The binder covered a surface of the DNA repair protein RecO from Urinicoccus where nonpolar helical side chains lay between a partly acidic strand and a stretch of polar and charged residues.

The target sequence was: MATNRFRSRGIVLDEQVYGESSKILRIFTRDRGKLAVMAKGALRAKSSILSLSQPMLEGDYLFSMGKTFAYIHEGKIIKDHYKLKNDFRAMVTGTFILEVLDKSLEYGQVNTKMYDLVDKTLSQLEEGFSRTLINAFLIKGLTFLGYRPMIGKKSKFIGNSTRYFDPKSGIIEYGLKAGKGRIIQEEDLDYIEKILYNPLDDLPGSNTCDEHWVFDLLMDLLYTHLDLTKINSYDLLATF

The starting binder, a nanobody, was: EVQLVESGGGLVQAGGSLRLSCVASGIYSISLKMAWYRQPPGNERDWVATILFGYTYYADSVKGRFTVSRDNAKNTLYLQMNSLEPEDTATYYCWDLRRDIWGQGTLVTVSS

The two are predicted to dock like this:
């Protein structure tokens, strides 16, 4: 039997205008997964909820559960990530991360490893834009959603046929042809292994491989395994 | 079916100003994630400005001259373009990032 109230940390993933003065939020909570939250009056200048309903914000919330929506009974800001708003690339990256989460997470499904990954990723992003950080978020996120890729550093090629990367297999292997016609090389696999297994504060340098190509590879995996058709903020992210 | 409609384009002399508008059709509100792009004649579409959750960002070529704003009461996104230069000549498009929809564009021509 669910209680009417519960307390959890949460990260605001998305917001949309509802009526004249309210927002509907999607908040990823550490203890109860993703919730739909009605933030009544959040668009009013004097709203006590306004500061608690900002995108990317991490709050410590006490929620009241309604039939369709949760409501913020009270809360306090843990991290507002205000430094991101002054850097276009960081802000777009944060928007991308939140869109990926929002589209990949099921309502009510707890995933504390994913929560902690997102929390640390946004904090690292405050130190500046990093394409390596995006790639690390994607591959670690896939892993925490149950879709960890297999990394194959040796391939037995028999015959003259070109072998192609198949995202459905989840196998990233030496010698496969993948996006843009590139053949997967050992340095690609070394980079991918590091962004999968290394902590976010010990990632490889930005010039160790073609990071845009790796990003495209990881997006193929994301679309395939999460049954997604598009991450809209990708188009903004791709401009730099 | 949501459509975005840009308006406010036209012919203006260098140094002049124009204000572009973008509205969503029907009962839909424009989203909190919107952008302006432009396509100069014979060139690819270039990013101009973005508004994400009330925060605004500008390409270096327009910074200080262009301003994005949102009027919630009118459900309208604006692009105020000041100190226009011939290089600003383009078809301007609004993009709703949340819905991934583009307007049909409005032509801005800046004469010398």
């Amino acid at each position: 039997m669910a209680t009417n109230r519960f307390r959890s940390r949460g990260i605001v993933l998305d917001e949309q205008v509802y009526g004249e003065s309210s927002k509907i939020l999607r908040i990823f909570t550490r203890d109860r997964g993703k919730l739909a939250v009605m933030a009544k009056g959040a668009l009013r200048a004097k709203s006590s909820i306004l500061s608690l309903s900002q995108p990317m914000l991490e709050g410590d919330y006490l929620f009241s559960m309604g039939k369709t929506f949760a409501y913020i009974h009270e809360g306090k800001i843990i991290k507002d990530h205000y430094k991101l708003k002054n850097d276009f690339r960081a802000m777009v990256t944060g928007t991308f991360i939140l869109e990926v989460l929002d589209k990949s997470l099921e309502y009510g499904q707890v995933n504390t490893k994913m929560y902690d990954l997102v929390d640390k990723t946004l904090s690292q992003l405050e130190e500046g834009f990093s394409r390596t950080l995006i790639n690390a978020f994607l591959i670690k996120g896939l892993t925490f959603l149950g879709y960890r890729p297999m990394i194959g550093k040796k391939s037995k090629f028999i015959g003259n046929s070109t072998r192609y990367f198949d995202p459905k297999s989840g196998i990233i292997e030496y010698g496969l042809k993948a996006g843009k016609g590139r053949i997967i090389q050992e340095e690609d696999l070394d980079y991918i292994e590091k962004i999968l297994y290394n902590p976010l504060d010990d990632l490889p340098g930005s010039n160790t491989c073609d990071e845009h190509w790796v990003f495209d590879l990881l997006m193929d995996l994301l679309y395939t395994h999460l049954d997604l058709t598009k991450i809209n903020s990708y188009d903004l992210l791709a401009t730099f | 079916e949501v459509q975005l409609v840009e308006s406010g384009g036209g012919l203006v002399q260098a140094g002049g100003s124009l204000r572009l508008s973008c509205v969503a059709s029907g009962i839909y509100s424009i989203s909190l994630k919107m952008a302006w792009y432009r396509q100069p004649p014979g060139n690819e579409r270039d990013w101009v400005a973005t508004i994400l959750f009330g925060y605004t960002y500008y390409a270096d070529s327009v910074k200080g001259r262009f301003t994005v704003s949102r009027d919630n009461a009118k459900n309208t996104l604006y692009l105020q373009m000041n100190s226009l230069e011939p290089e600003d000549t383009a078809t301007y498009y609004c993009w709703d990032l949340r819905r991934d929809i583009w307007g049909q564009g409005t032509l801005v021509t800046v004469s010398s």

Numbering ran sequentially along each chain, without an antibody scheme. However plausible, all structures and binding effects described here were computed, not measured.

At the start, the binder's CDR1 loop met the target strand at Asp14 and Glu15. CDR2 covered target Lys85, Phe88 and Met91, while CDR3 lay along the target from Lys230 to Leu236 and also reached the strand. Each candidate was made from the running best, initially this design, and compared with it.

The pair p.Lys33Arg + p.Trp95Gly was predicted to be a large setback. Arginine kept the salt bridge to target Asp14 and added contact with Thr95. Glycine, however, gave up the tryptophan's packing against target Asn232, Asp235 and Leu236, and binder Leu97 lost its hold on target Asn232 and Ser233. Removing the large ring was the likelier cause, although neither swap was tested alone.

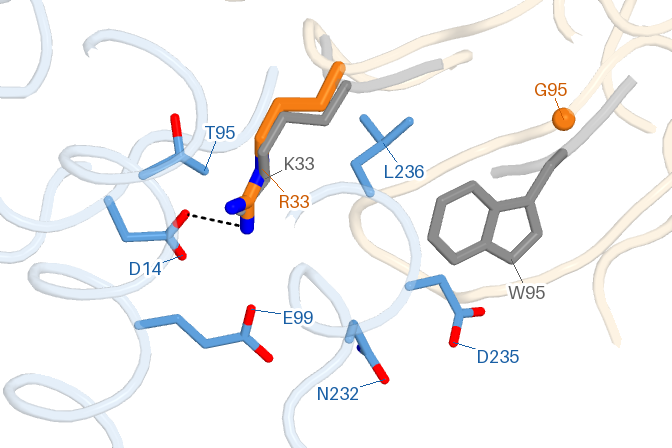
The p.Lys33Arg + p.Trp95Gly swaps near target Asp14, Thr95, Asn232 and Leu236, with old side chains gray, new ones orange and target residues blue. Only one of the repeated predictions is pictured each time, with dashes for its possible hydrogen bonds; a bond that most other predictions lack is treated as absent in the text.

In simulations of the complex, the p.Tyr57Leu variant was predicted to bind far less favorably than the running best. The CDR2 tyrosine had hydrogen-bonded to the backbone of target Lys85 and rested against Lys85, Phe88 and Met91. With leucine, the binder could not be placed reliably, suggesting that nonpolar character alone could not replace the ring and its hydroxyl.

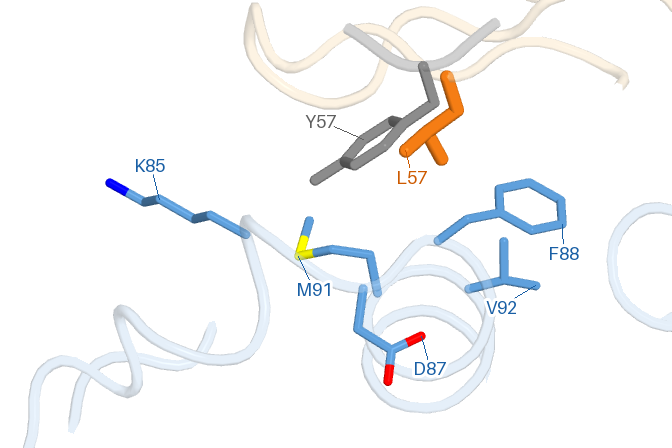
The p.Tyr57Leu swap beside target Lys85, Phe88 and Met91.

Given p.Leu97Tyr, the binder was expected to bind the target far worse. This CDR3 leucine had fitted against target Asn232, Ser233 and Leu236, with its backbone hydrogen-bonded to Asn232. The candidate yielded no trustworthy complex, perhaps because the site could not accommodate a longer, rigid side chain.

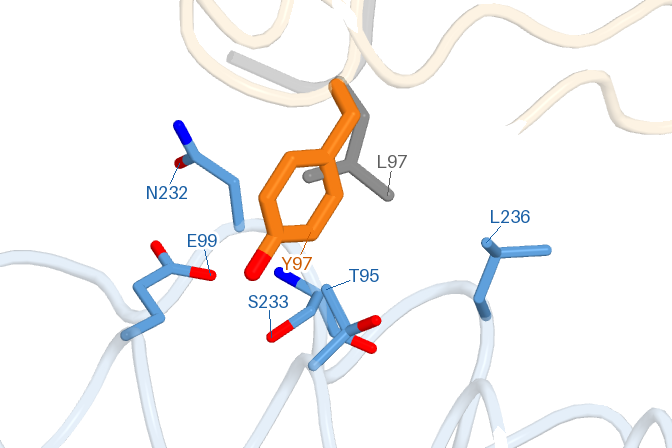
The p.Leu97Tyr swap, overlaid on the earlier pose, near target Asn232, Ser233 and Leu236.

The combination p.Leu52Asn + p.Trp95Arg was modelled as a severe setback. Binder Leu52 had touched target Met91, and binder Trp95 had covered target Asn232, Asp235 and Leu236. Both hydrophobic side chains became polar, and the binding arrangement was left uncertain. Lost packing at either site could have been responsible.

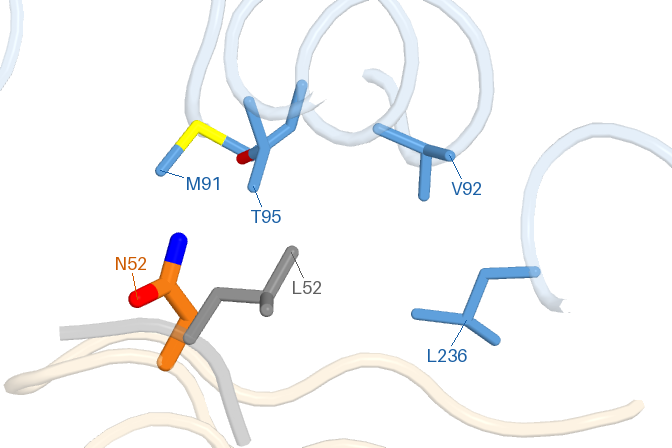
The p.Leu52Asn swap, overlaid on the earlier pose, near target Met91, Val92 and Thr95.

In the computed complex, the p.Ile30Leu + p.Leu32Phe variant bound more favorably than the running best. Binder position 30 made no lasting target contact with either side chain. At position 32, leucine had reached only target Glu15, whereas phenylalanine lay along Glu15, Gln16 and Val17. Binder Ser29 also gained packing against target Val17, as did binder Arg98 against target Asp14. Broader coverage of the strand plausibly explained the gain, though an indirect effect of binder Leu30 could not be excluded. Both CDR1 swaps were carried forward.

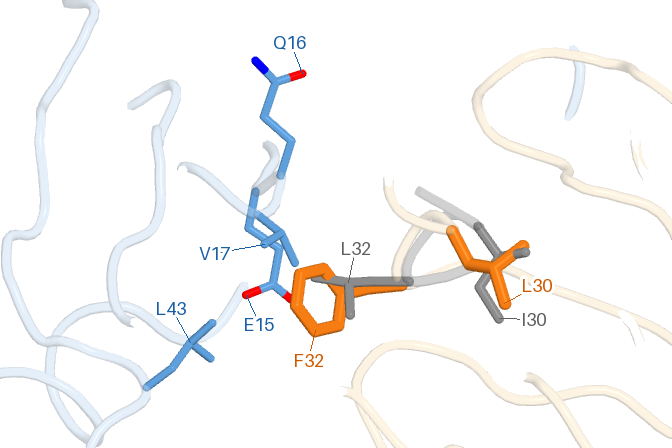
The p.Ile30Leu + p.Leu32Phe swaps with target Glu15, Gln16 and Val17.

With p.Arg98Thr, the binder was predicted to bind about as well as before, and the running best stood. Threonine kept the backbone hydrogen bond to target Asn232 but lost the arginine's packing, its salt bridge to target Asp14 and its hydrogen bond to Gln16. Two changes may have compensated: a positive charge no longer sat near target Arg26, and binder Leu52 gained contact with target Thr95.

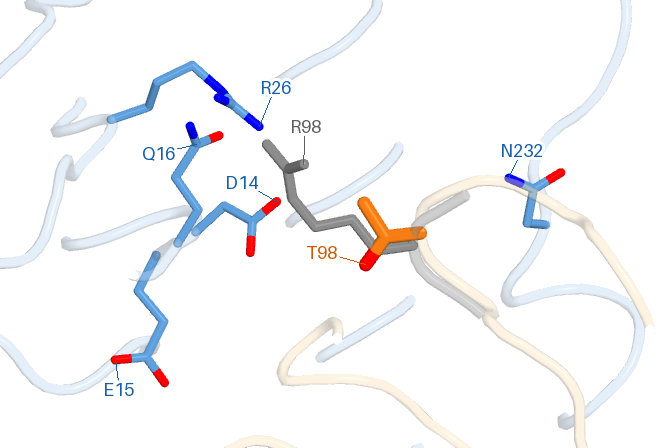
The p.Arg98Thr swap among target Asp14, Gln16, Arg26 and Asn232.

The pair p.Leu52Phe + p.Arg98Ile was a large predicted setback. In the running best, binder Leu52 nestled against target Met91 and Val92, while binder Arg98 engaged target Asp14, Gln16 and Asn232. No dependable placement emerged for the candidate. Since arginine had proved replaceable by threonine, crowding at position 52 was a reasonable suspicion, but isoleucine might have done harm of its own.

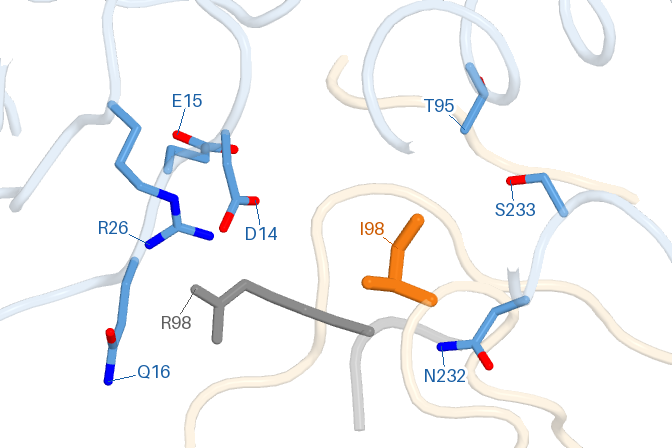
The p.Arg98Ile swap near target Asp14, Gln16, Arg26 and Asn232.

In simulations, the p.Tyr57Glu variant was computed to bind much less favorably than the running best. Its position on the target was unresolved, so new contacts could not be assigned. Glutamate might seem a partner for target Lys85, but the tyrosine's hydrogen bond had been to that residue's backbone, and its ring had lain against target Phe88 and Met91. Like leucine, glutamate probably could not fill both roles.

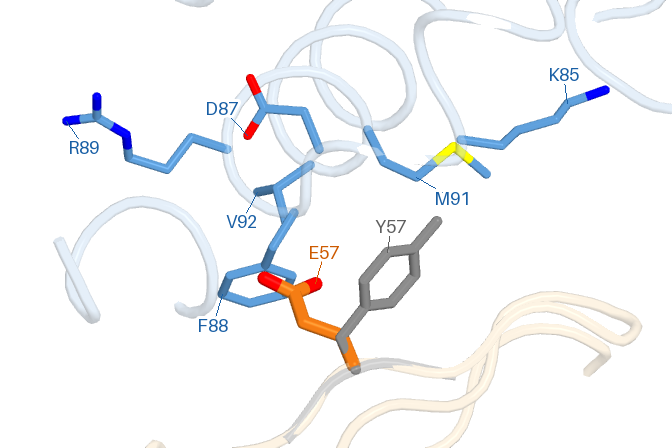
The p.Tyr57Glu swap, overlaid on the earlier pose, beside target Lys85, Phe88 and Met91.

Given p.Phe32Arg, the binder was expected to bind worse. Arginine formed a salt bridge with target Glu15 but surrendered the ring's packing along Glu15, Gln16 and Val17. Surface ion pairs compete with water, and this one apparently did not repay the lost coverage.

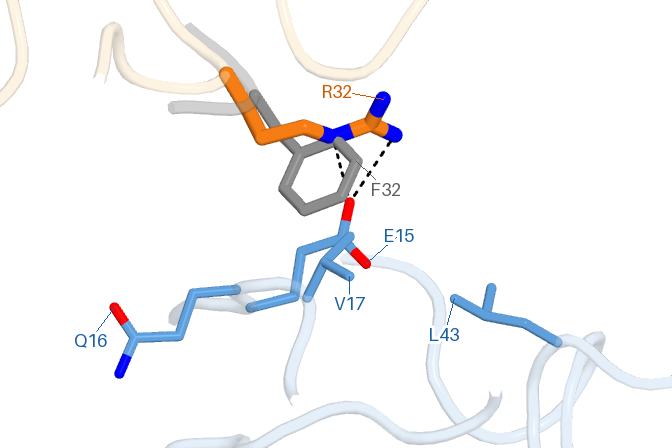
The p.Phe32Arg swap beside target Glu15, Gln16 and Val17.

Together, p.Tyr57Leu + p.Leu97Gln were computed to be a major setback. The swaps removed the binder's ring from target Phe88 and Met91 and put a polar side chain where leucine had met target Leu236, and no convincing complex resulted. Because p.Tyr57Leu alone had already been very damaging, this candidate revealed little about glutamine.

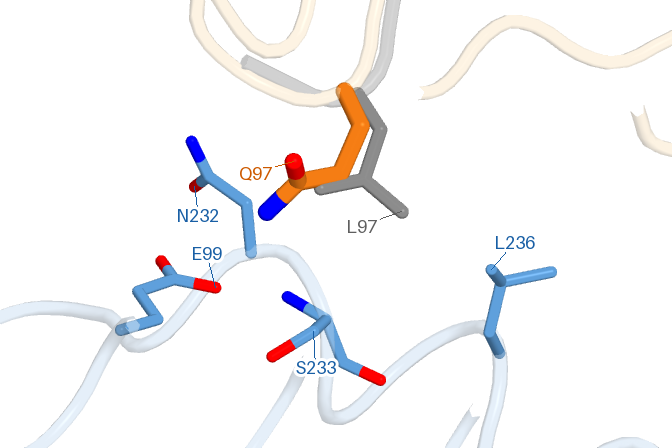
The p.Leu97Gln swap, overlaid on the earlier pose, near target Asn232, Ser233 and Leu236.

In the modelled complex, the p.Phe53Asn variant bound about as favorably as the running best and was not retained. The CDR2 phenylalanine had leaned on target Glu15 and Pro55. Asparagine preserved the proline contact and hydrogen-bonded to the glutamate, while binder Lys33 gained packing against target Thr95. A ring therefore seemed unnecessary here.

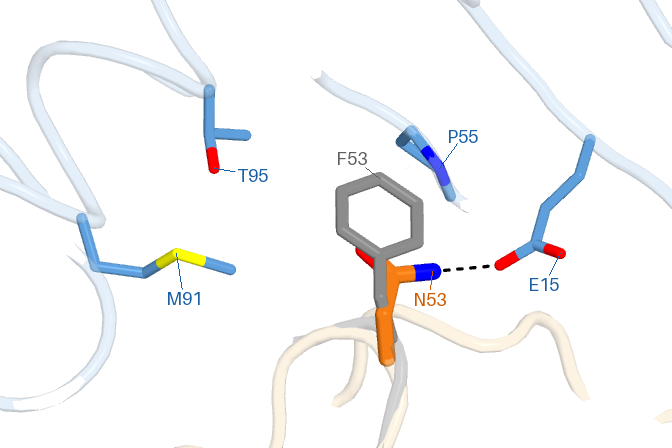
The p.Phe53Asn swap with target Glu15, Pro55 and Thr95.

On receiving p.Phe53Trp + p.Arg98Ile, the binder was predicted to bind far worse. Tryptophan retained target Glu15 and Pro55, reached Met56, Met91 and Thr95, and hydrogen-bonded to Asp14. Isoleucine, however, kept only the backbone hydrogen bond to target Asn232. Packing was also lost between binder Ser29 and target Val17, and between binder Leu97 and target Asn232. Added contact at one site may have disturbed the fit elsewhere, but the swaps' effects could not be separated.

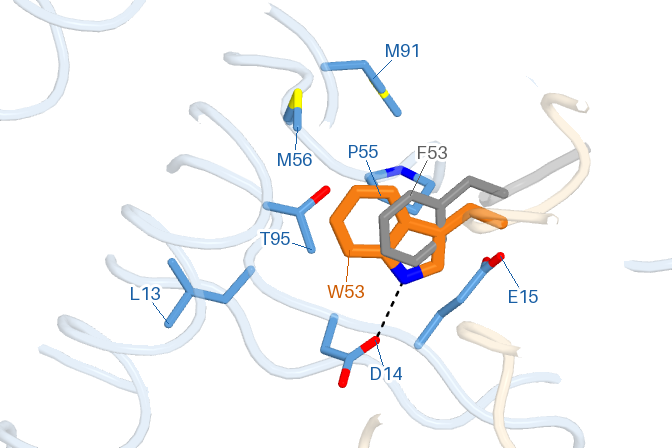
The p.Phe53Trp swap among target Asp14, Glu15, Pro55, Met56 and Met91.

The swap p.Asp100His was predicted to be a large setback. Histidine still lay against target Lys230 and Asn232 but lacked the CDR3 aspartate's salt bridge to Lys230. That pairing appeared to be worth more than relief from the nearby negative charge of target Asp235.

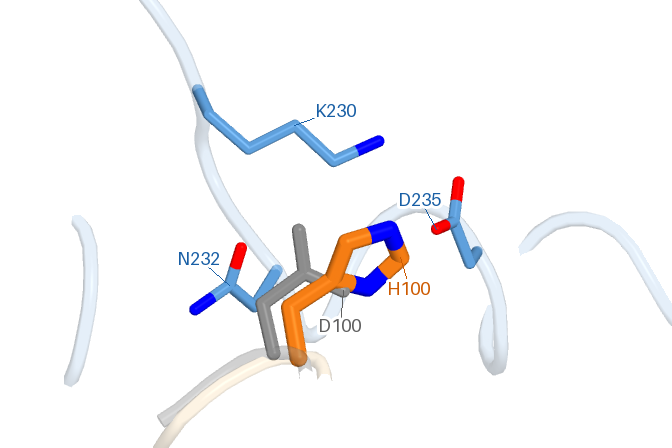
The p.Asp100His swap beside target Lys230, Asn232 and Asp235.

In simulations, the p.Leu97Phe variant was predicted to bind less favorably than the running best. Phenylalanine maintained the backbone hydrogen bond to target Asn232 and the contact with Leu236, but lost leucine's packing against Asn232 and Ser233. Binder Lys33 gained contact with target Thr95, and binder Asp100 no longer sat close to target Asp235, yet these changes did not suffice. As with tyrosine, an aromatic ring seemed to fit poorly.

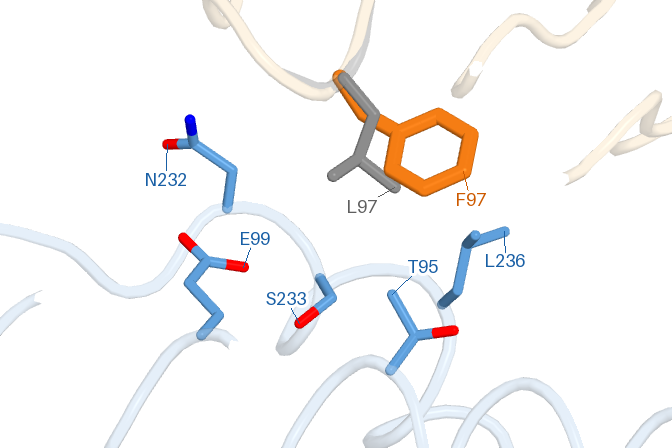
The p.Leu97Phe swap near target Asn232, Ser233 and Leu236.

Given p.Leu97Arg + p.Arg98Gly, the binder was expected to bind much worse. The original residues had linked the target's Asn232 region to Asp14 and Gln16 on its strand, whereas the candidate had no well-defined position. A charge in the leucine's place, extra loop flexibility from glycine, or both might have been the cause.

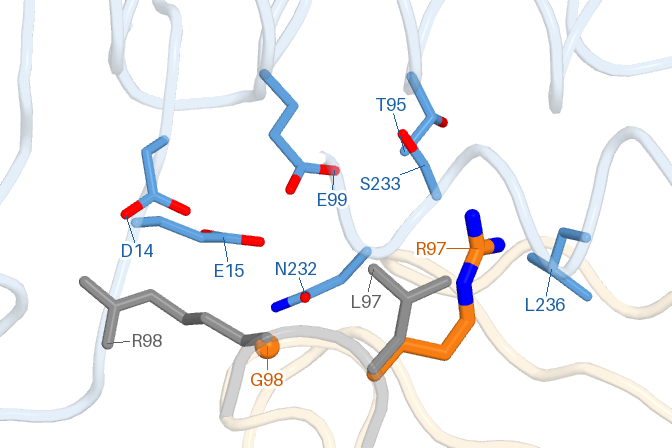
The p.Leu97Arg + p.Arg98Gly swaps, overlaid on the earlier pose, near target Asp14, Asn232 and Leu236.

The swap p.Phe53Asp was a predicted improvement and was carried forward. Aspartate kept the contact with target Pro55 but replaced packing against target Glu15 with a nearby like charge. Binder Lys33 gained contact with target Thr95, while binder Phe32 lost contact with target Gln16. These contacts did not explain the gain, especially as asparagine had produced the same Lys33 contact without benefit.

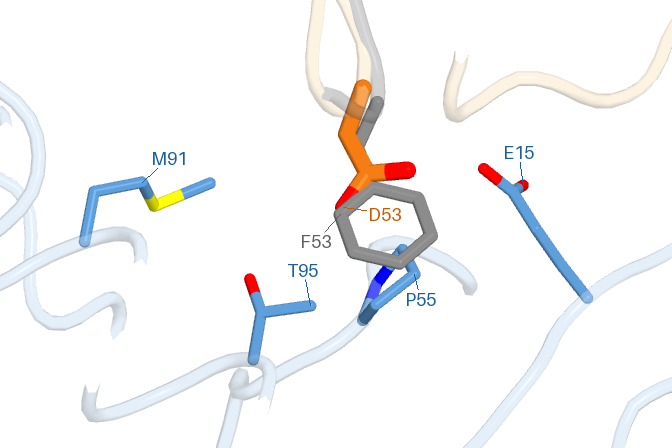
The p.Phe53Asp swap with target Glu15, Pro55 and Thr95.

The best design overall carried p.Ile30Leu + p.Leu32Phe + p.Phe53Asp. It had a confidently modelled interface and was predicted to bind far better than the start.

Its sequence was: EVQLVESGGGLVQAGGSLRLSCVASGIYSLSFKMAWYRQPPGNERDWVATILDGYTYYADSVKGRFTVSRDNAKNTLYLQMNSLEPEDTATYYCWDLRRDIWGQGTLVTVSS

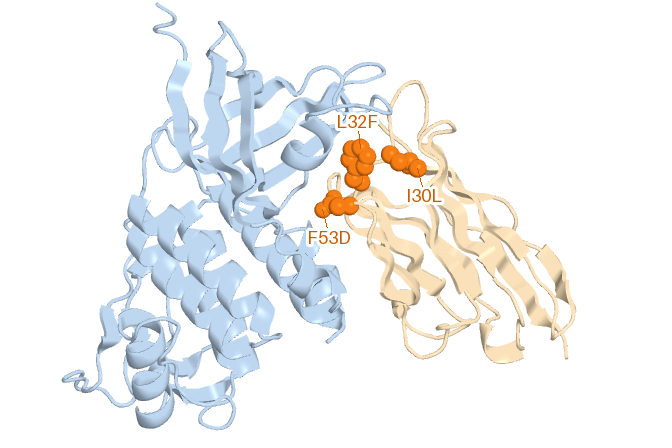
The whole final complex, with the target pale blue, the binder pale orange and side chains that differ from the start as orange spheres.

For this target, the predictions favored a binder anchored by Tyr57, with its ring on target Phe88 and Met91 and a hydrogen bond to the target's Lys85 backbone. In CDR3, they favored aliphatic Leu97 against target Asn232, Ser233 and Leu236, and an acidic side chain at binder position 100 facing target Lys230. Binder Trp95 and Leu52 also seemed worth keeping for their packing, although they were changed only in paired swaps. Along the target strand, phenylalanine was preferred at binder position 32, where it arrived together with Leu30. Binder position 53 accepted small polar residues, with aspartate faring best, and position 98 tolerated threonine.

The predictions disfavored leucine or glutamate at binder position 57, aromatic rings at 97, histidine at 100 and arginine at 32, as well as both pairs containing isoleucine at 98. A new salt bridge or a larger ring did not by itself improve predicted binding when established packing was lost.